Q: The target is the small nuclear ribonucleoprotein Prp3 C-terminal domain-containing protein.

Target sequence: MIFSRVFFMFHHIRARRKREHIRALAELMSIRGVCKHGYPGFLYVEGEDVSIQKYLKEIKRMKWQSVEVRRKEQQELRDTDCTIDRKVQRLQGPFTVVEVDTSKELSEILRTAGLGDFLHKAMVGTG

Starting antibody Fv: VH: QVQLVQSGAEVKKPGASVKVSCKASGYGGSFKYLNWMRQAPGQGLEWMGWIYSKGGLTTYADKFQGRVTFTLDTSISTAYMELSRLRSDDTAVYYCARAEFINDFFINDKWGQGTLVTVSS VL: DVVMTQSPLSLPVTLGQPASISCRSSQSLVDSDGDNLLHWYLQKPGQSPQLLIYLGSNRAWGVPDRFSGSGSGTDFTLKISRVEAEDVGVYYCMQRLYVPPTFGQGTKLEIK

In silico complex, binder last:
């Protein structure tokens, strides 16, 4: 199984319907993530690659002023090694996207999940 | 004002599991961000991980990954920590602690009273 | 993991006298915005920890003003200007900049 994580940057995420749809799609597609709404908007998601590819497509179909994938990573998930599981799946619990109000709250959640390096690379690089 | 009330002390044998509850009271049923810590006898505090009450997303400390599970029952404002494959060095007081976002940082402002788990053969 | 080193580990104090507790981290606790992610807790005998100081120097709600925190980077100090009987217990510093969050070993404050 291939596991993927993606970080998006949006000009903004404001519309209630779009914000709810971001969460609803994640629940439907077995995705976990964190969304910072407002100006700018940010979205982190992780899950099985097949689900992430569908999710990516559906997010981009929604009409945005701009949306950019800032970083994505893929990794093969082994079923016999707990250390590999921790390196790959960083968020656990129910499938959903948690919404936060500030970039600092987003950063704290991702850092606590061991994604500080991923976030840093997403913010300073393209892709 | 939020109070966190934990379940009572437990005695377990090596290899068993324990499930500690943490109930929020005096408040509308949400704990925001809940951390779990433990303190072995005569030792300092150790962070086990946290759960976000709004949606139940969790992160576990690497040391406990694969042995610990955090869950929520939002209908009764109760969080649970389950630790499996217990061994004697898991003997500790286990705490839940609510984190609030204050000045753009997560601050543990309320702690449960603690639950002693004793693991002995 | 970031190592938090407290000194002294045992602190006997005469009532009414000042007390000072040091906390040193193995890495700087200053974030990119200049904030120090260092907190102080007091665990009174038989009780759970309670927050005293957050972000190096801010007193938590209800904490008496005889408690103060200072320092930056790797070196932090908790001071009690006049120790009272209710101040006995174990004091912990905690960092939350790095994962996992880590605590100092504790400083046990006792009245002589």
């Amino acid at each position: 199984m291939i596991f993927s994580r993606v970080f998006f940057m949006f000009h903004h995420i404001r519309a209630r319907r779009k914000r709810e749809h971001i969460r609803a799609l994640a629940e439907l597609m077995s995705i976990r993530g964190v969304c910072k709404h407002g100006y700018p908007g940010f979205l982190y998601v992780e899950g099985e690659d097949v689900s992430i590819q569908k999710y990516l497509k559906e997010i981009k179909r929604m009409k945005w002023q701009s949306v950019e994938v800032r970083r994505k990573e893929q990794q093969e998930l082994r079923d016999t090694d707990c250390t590999i599981d921790r390196k790959v799946q960083r968020l656990q619990g129910p499938f959903t996207v948690v919404e936060v109000d500030t970039s600092k709250e987003l950063s704290e959640i991702l850092r606590t999940a061991g994604l500080g390096d991923f976030l840093h690379k997403a913010m300073v690089g393209t892709g | 004002q939020v109070q966190l009330v934990q379940s009572g002390a437990e005695v377990k044998k090596p290899g068993a599991s324990v499930k500690v509850s943490c109930k929020a009271s005096g408040y509308g049923g949400s704990f925001k961000y809940l951390n779990w810590m433990r303190q072995a006898p005569g030792q300092g505090l150790e962070w086990m991980g946290w759960i976000y009450s709004k949606g139940g997303l969790t992160t576990y400390a690497d040391k406990f990954q694969g042995r610990v599970t955090f869950t929520l029952d939002t209908s009764i404002s109760t969080a649970y920590m389950e630790l499996s494959r217990l061994r004697s060095d898991d003997t500790a007081v286990y705490y839940c602690a609510r984190a609030e976002f204050i000045n753009d940082f997560f601050i543990n402002d309320k702690w449960g009273q603690g639950t002693l788990v004793t693991v002995s053969s | 993991d970031v190592v938090m080193t407290q000194s002294p580990l045992s602190l006997p104090v005469t009532l009414g006298q000042p007390a000072s507790i040091s906390c040193r981290s193995s890495q700087s606790l200053v974030d990119s915005d200049g904030d120090n992610l260092l907190h102080w807790y007091l665990q009174k005998p038989g009780q759970s920890p309670q927050l005293l100081i957050y972000l190096g120097s801010n007193r938590a709600w209800g904490v008496p003003d005889r408690f103060s925190g200072s320092g930056s980077g790797t070196d932090f100090t908790l001071k009690i200007s006049r120790v009272e009987a209710e101040d006995v217990g174990v004091y912990y510093c905690m960092q939350r900049l790095y994962v996992p969050p880590t605590f100092g070993q504790g400083t046990k404050l006792e009245i002589k």

A: All structures and binding effects discussed here are predicted by computer, not measured in a laboratory.

Q: With each chain numbered sequentially, the first round is heavy T59M/F105W. What happens?

A: Heavy T59 rests against target A113, and heavy F105 against target K104. The pair is predicted to weaken binding greatly. No reliable bound structure emerges, so contacts cannot show which substitution is responsible.

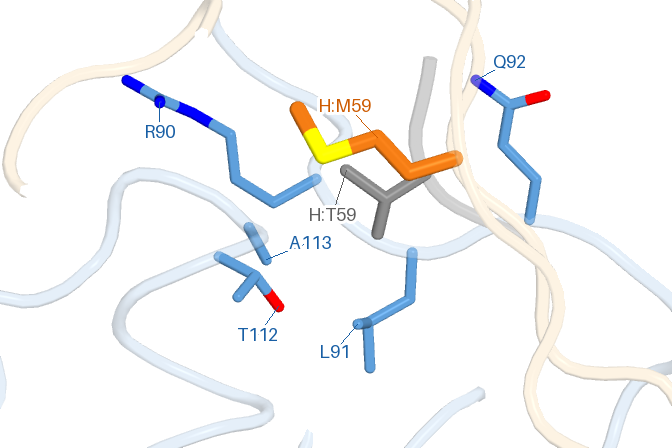
Heavy T59M is shown with the old side chain gray, the new one orange, and target R90, L91, Q92, T112 and A113 blue. In every panel, a dashed line is a polar contact in that particular model; a bond that most other predictions lack is treated as absent in the text.

Q: What about heavy Y33H/F101N?

A: Heavy Y33 hydrogen-bonds to target E105 and touches I109, while heavy F101 lies against target K104. This variant is a far poorer predicted binder. Its placement is uncertain, though shrinking two aromatic side chains could plausibly cost packing.

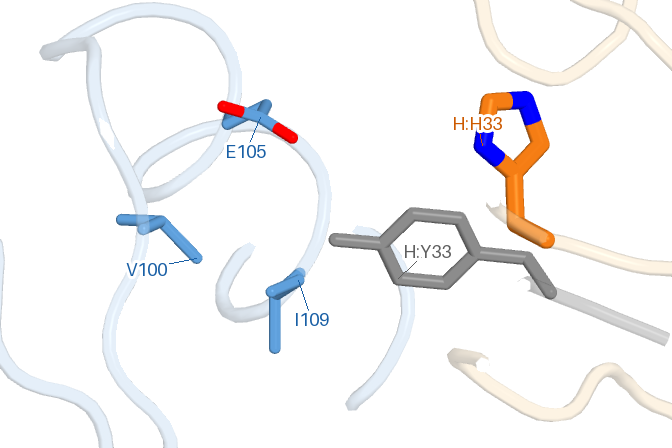
Heavy Y33H appears beside target V100, E105 and I109.

Q: And light L37F/L97D?

A: Light L37 in CDR-L1 has no steady contact, and light L97 in CDR-L3 only grazes target R111. Predicted binding is much weaker, with no dependable structure to explain why. The starting design remains the current lead.

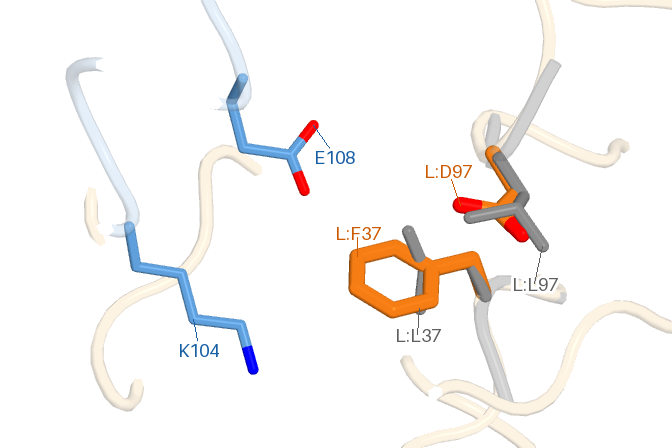
Light L37F/L97D is overlaid on the starting pose, with target K104 and E108.

Q: How does heavy D104G with light R96T fare?

A: Heavy D104 in CDR-H3 sits against target K104, and light R96 brushes target E108 and T112. The combination is predicted to strengthen binding greatly and becomes the current lead. The light T96 backbone hydrogen-bonds to target R111, and heavy W50 and T58 gain hydrogen bonds to the target backbone. Removing a positive charge near target R111 may help, but neither substitution is tested alone.

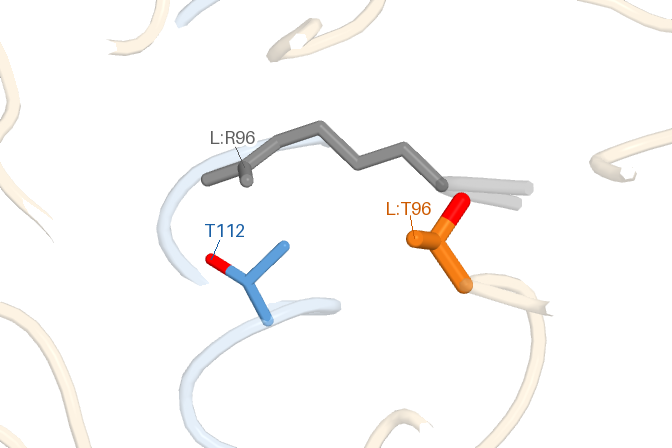
Light R96T is shown with target T112.

Q: What does heavy Y52A/G56T do in CDR-H2?

A: Heavy Y52 contacts target V98 and I109 and hydrogen-bonds to E105, while heavy G56 skims the target's Q92 to P94 loop. The result is a poorer predicted binder. Heavy T56 meets target P94, but heavy A52 holds no steady contact, and heavy L57 trades target R32 and T96 for L91. Losing the ring's hydrophobic cover probably outweighs the gains.

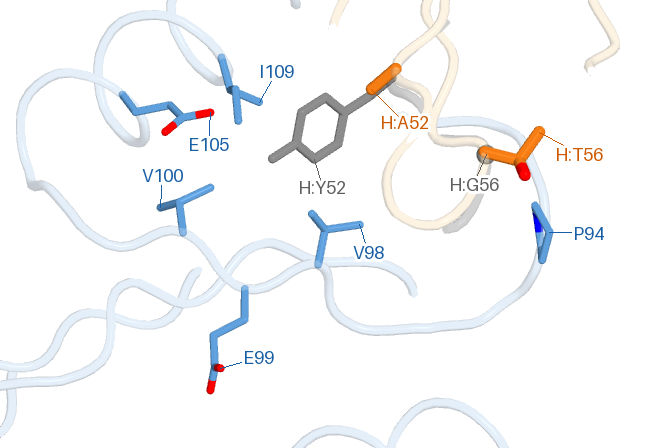
Heavy Y52A/G56T appears with target P94, V98, E105 and I109.

Q: What follows from heavy K32H/G104L?

A: Heavy K32 forms a salt bridge with target E105, and heavy G104 lightly touches target K104 and E108. These substitutions are predicted to weaken binding sharply. Without a trustworthy structure, lost charge and a crowded loop are only possible causes.

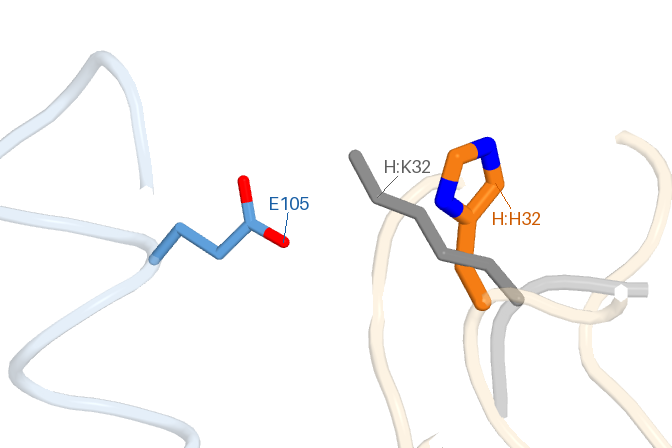
Heavy K32H is overlaid on the current lead's pose beside target E105.

Q: And heavy K54I/T59G?

A: Heavy K54 touches target V98 and hydrogen-bonds to the E99 backbone. Heavy T59 does likewise with target A113 and the R90 backbone. Predicted binding weakens. Both new residues make only glancing contact, and heavy W50 loses its hold on target T112. Neither new side chain can donate a hydrogen bond, which likely matters.

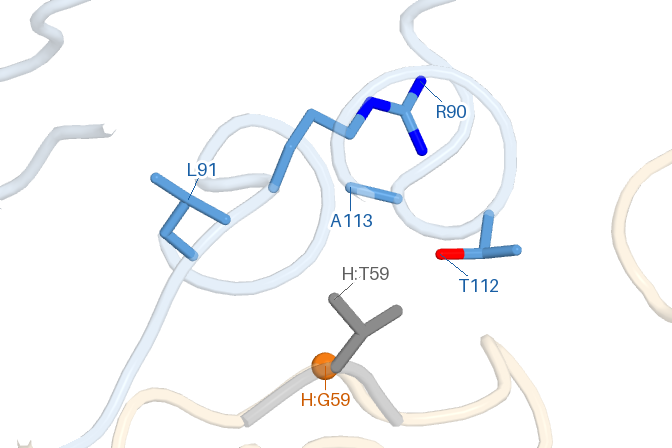
Heavy T59G is shown among target R90, L91, T112 and A113.

Q: How about heavy W50I/F105K?

A: Heavy W50 covers target I109, T112 and A113 and hydrogen-bonds to the T112 backbone. Heavy F105 now leans on target E108. This is a better predicted binder, and it becomes the current lead. Heavy I50 keeps only target T112, and heavy K105 stays against target E108. Heavy Y33 gains contact with target E105 and heavy F106 with target T112, although heavy Y52 loses its hydrogen bond. The smaller isoleucine may let neighbours settle, or lysine may suit the acidic surface.

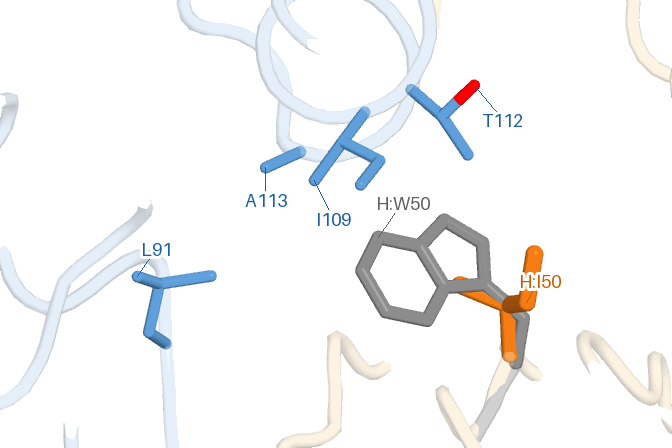
Heavy W50I appears with target L91, I109, T112 and A113.

Q: What comes of heavy K32S/F106Y?

A: Heavy K32 pairs with target E105. Heavy F106 lies across target E108, I109 and T112, its backbone hydrogen-bonding to E108. Binding is predicted to weaken substantially. Heavy S32 loses the salt bridge, and another between heavy D62 and target R90 disappears. Heavy Y106 hydrogen-bonds to target E105 but leaves I109 and T112, suggesting that the hydroxyl draws the ring off that patch.

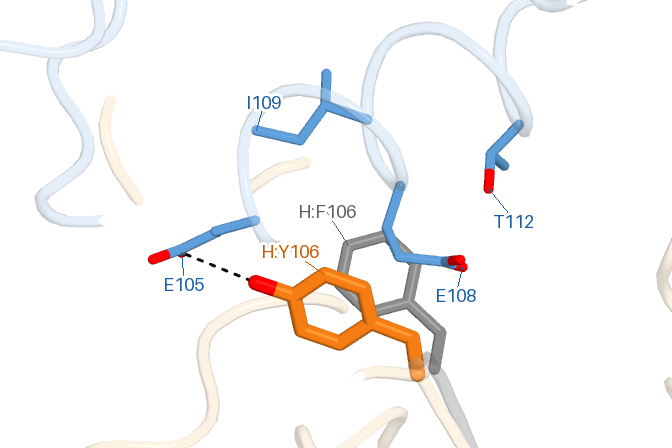
Heavy F106Y is shown against target E105, E108, I109 and T112.

Q: And heavy Y33R with light V99Y?

A: Heavy Y33 hydrogen-bonds to target E105 and touches I109, while light V99 meets target T112 and G114. The pair is predicted to strengthen binding and is carried into the current lead. Heavy R33 takes over the salt bridge to target E105 from heavy K32. Light Y99 hydrogen-bonds to target R90 and spreads over R90, A113 and G114. Charge pairing and the ring's longer reach may both contribute.

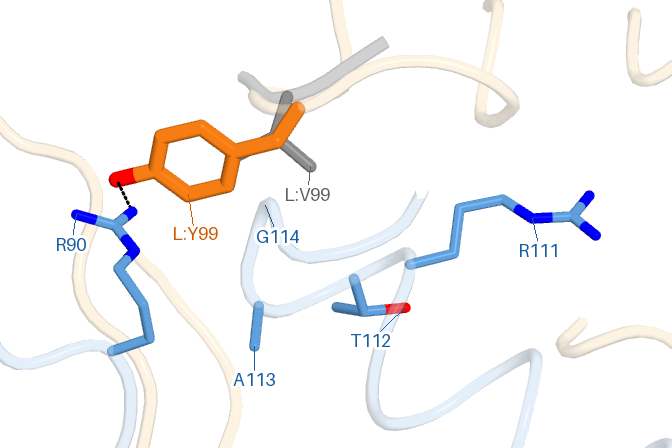
Light V99Y appears beside target R90 and R111 through G114.

Q: What does heavy N103D/G104D change?

A: Heavy N103 has no stable contact, and heavy G104 just reaches target K104 and E108. Predicted binding is essentially unchanged, so the current lead stays. Heavy D103 finds no partner, while heavy D104 rests on target K104 without a salt bridge. Tolerance of this returning aspartate hints that light R96T mattered more in the fourth round.

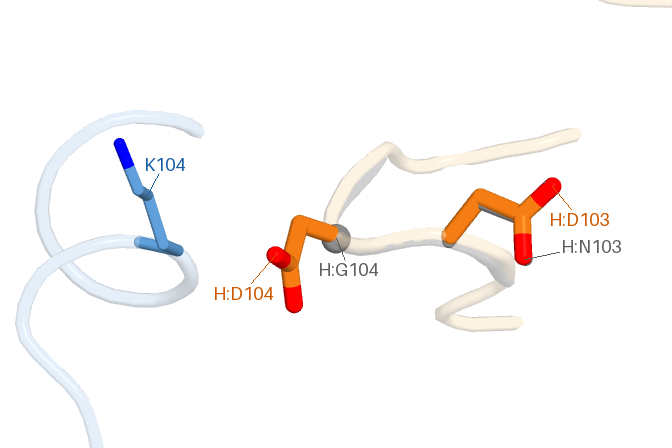
Heavy N103D/G104D is shown near target K104.

Q: How does heavy F106L with light Y99F compare?

A: Heavy F106 contacts target E105, E108 and I109, and light Y99 hydrogen-bonds to target R90. The variant is a much poorer predicted binder. Light F99 keeps its packing but lacks the hydrogen bond, heavy L106 touches only target E108, and heavy R33 loses its salt bridge. Either the missing hydroxyl or the missing ring could be responsible.

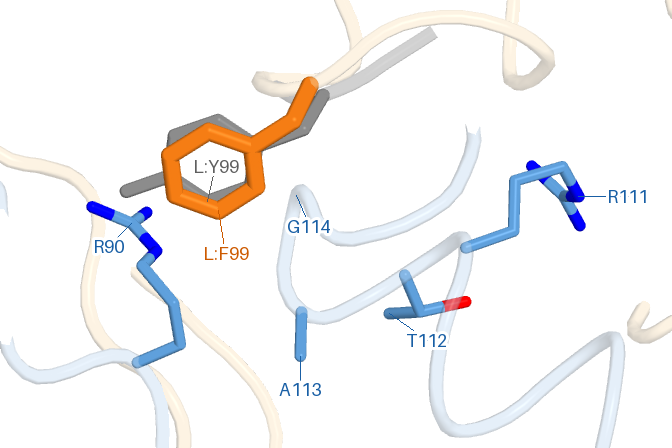
Light Y99F appears with target R90 and R111 through G114.

Q: What about heavy F101R/K105Q?

A: Heavy F101 lies against target K104 and E105. Heavy K105 touches target E108, close to the like charge of target R111. The pair is predicted to weaken binding markedly. Heavy R101 hardly engages, heavy Q105 shifts to target K104, and heavy I50 and F106 lose contacts with the target helix. New salt bridges elsewhere apparently cannot offset the disturbed packing.

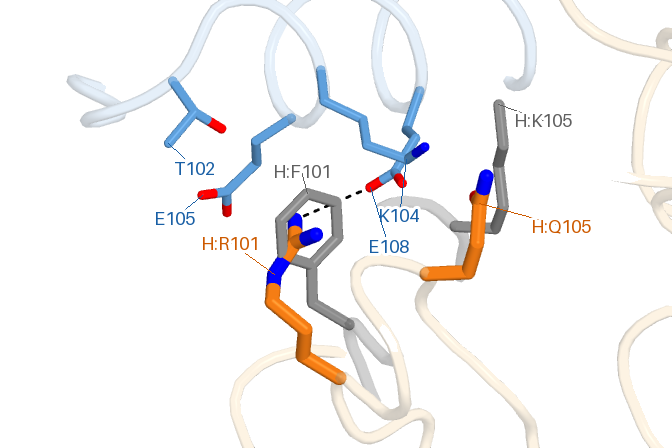
Heavy F101R/K105Q is shown with target T102, K104, E105 and E108.

Q: And heavy G55T/T59Y?

A: Heavy G55 grazes target P94 and T96, while heavy T59 touches target A113 and hydrogen-bonds to the R90 backbone. Predicted binding is far weaker, and no convincing complex emerges. Methionine, glycine and tyrosine at heavy 59 all accompany losses, suggesting a site suited to threonine, though each comes with a second substitution.

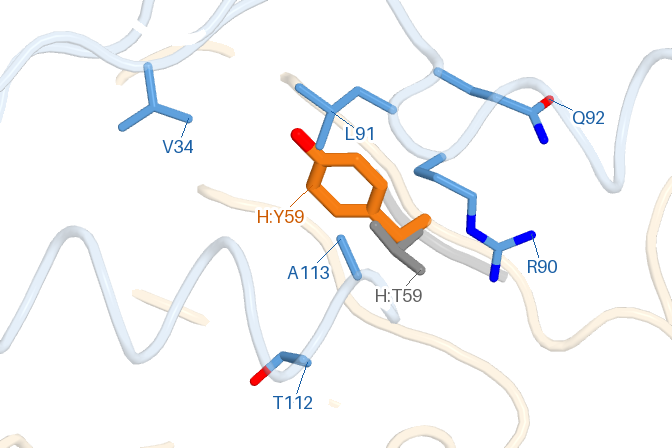
Heavy T59Y is overlaid on the current lead's pose among target V34, R90, L91, Q92, T112 and A113.

Q: Which design ranks highest overall?

A: The one carrying heavy Y33R/W50I/D104G/F105K and light R96T/V99Y is a far better predicted binder than the start, with a confidently modelled interface.

Its sequence: VH: QVQLVQSGAEVKKPGASVKVSCKASGYGGSFKRLNWMRQAPGQGLEWMGIIYSKGGLTTYADKFQGRVTFTLDTSISTAYMELSRLRSDDTAVYYCARAEFINGKFINDKWGQGTLVTVSS VL: DVVMTQSPLSLPVTLGQPASISCRSSQSLVDSDGDNLLHWYLQKPGQSPQLLIYLGSNRAWGVPDRFSGSGSGTDFTLKISRVEAEDVGVYYCMQTLYYPPTFGQGTKLEIK

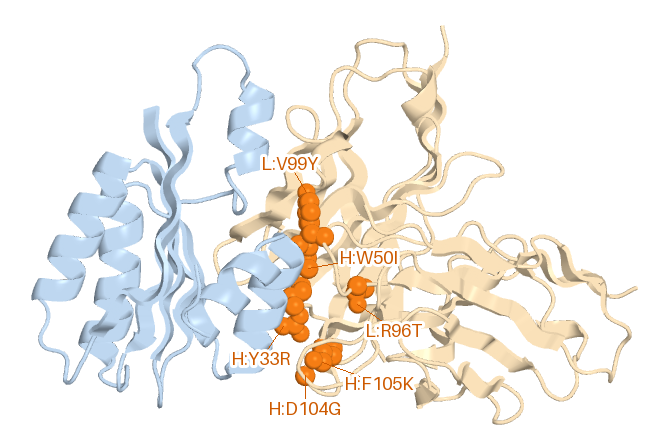
The whole final complex shows the target pale blue, the binder pale orange, and side chains differing from the start as orange spheres.

Q: What does this target want from a binder?

A: Along the target helix from K104 to A113, the predictions favor a positive partner for E105, such as heavy R33, surrounded by packing from heavy F101, F106 and Y52. Heavy 50 can be a medium-sized hydrophobic residue, alongside lysine at heavy 105. Light D31, L37 and L97 meet target R111, with a small neutral residue favored at light 96.

Around target R90 and Q92, they favor polar partners: heavy T58, T59, D62 and Q65, plus tyrosine at light 99. Heavy K54 and L57 cover target V98 on the neighbouring strand.

They argue against resizing heavy 59, removing the rings at heavy 52, 101 or 106, adding a hydroxyl at heavy 106, or dropping the one at light 99. Because every round pairs two substitutions, each single-position preference remains an inference.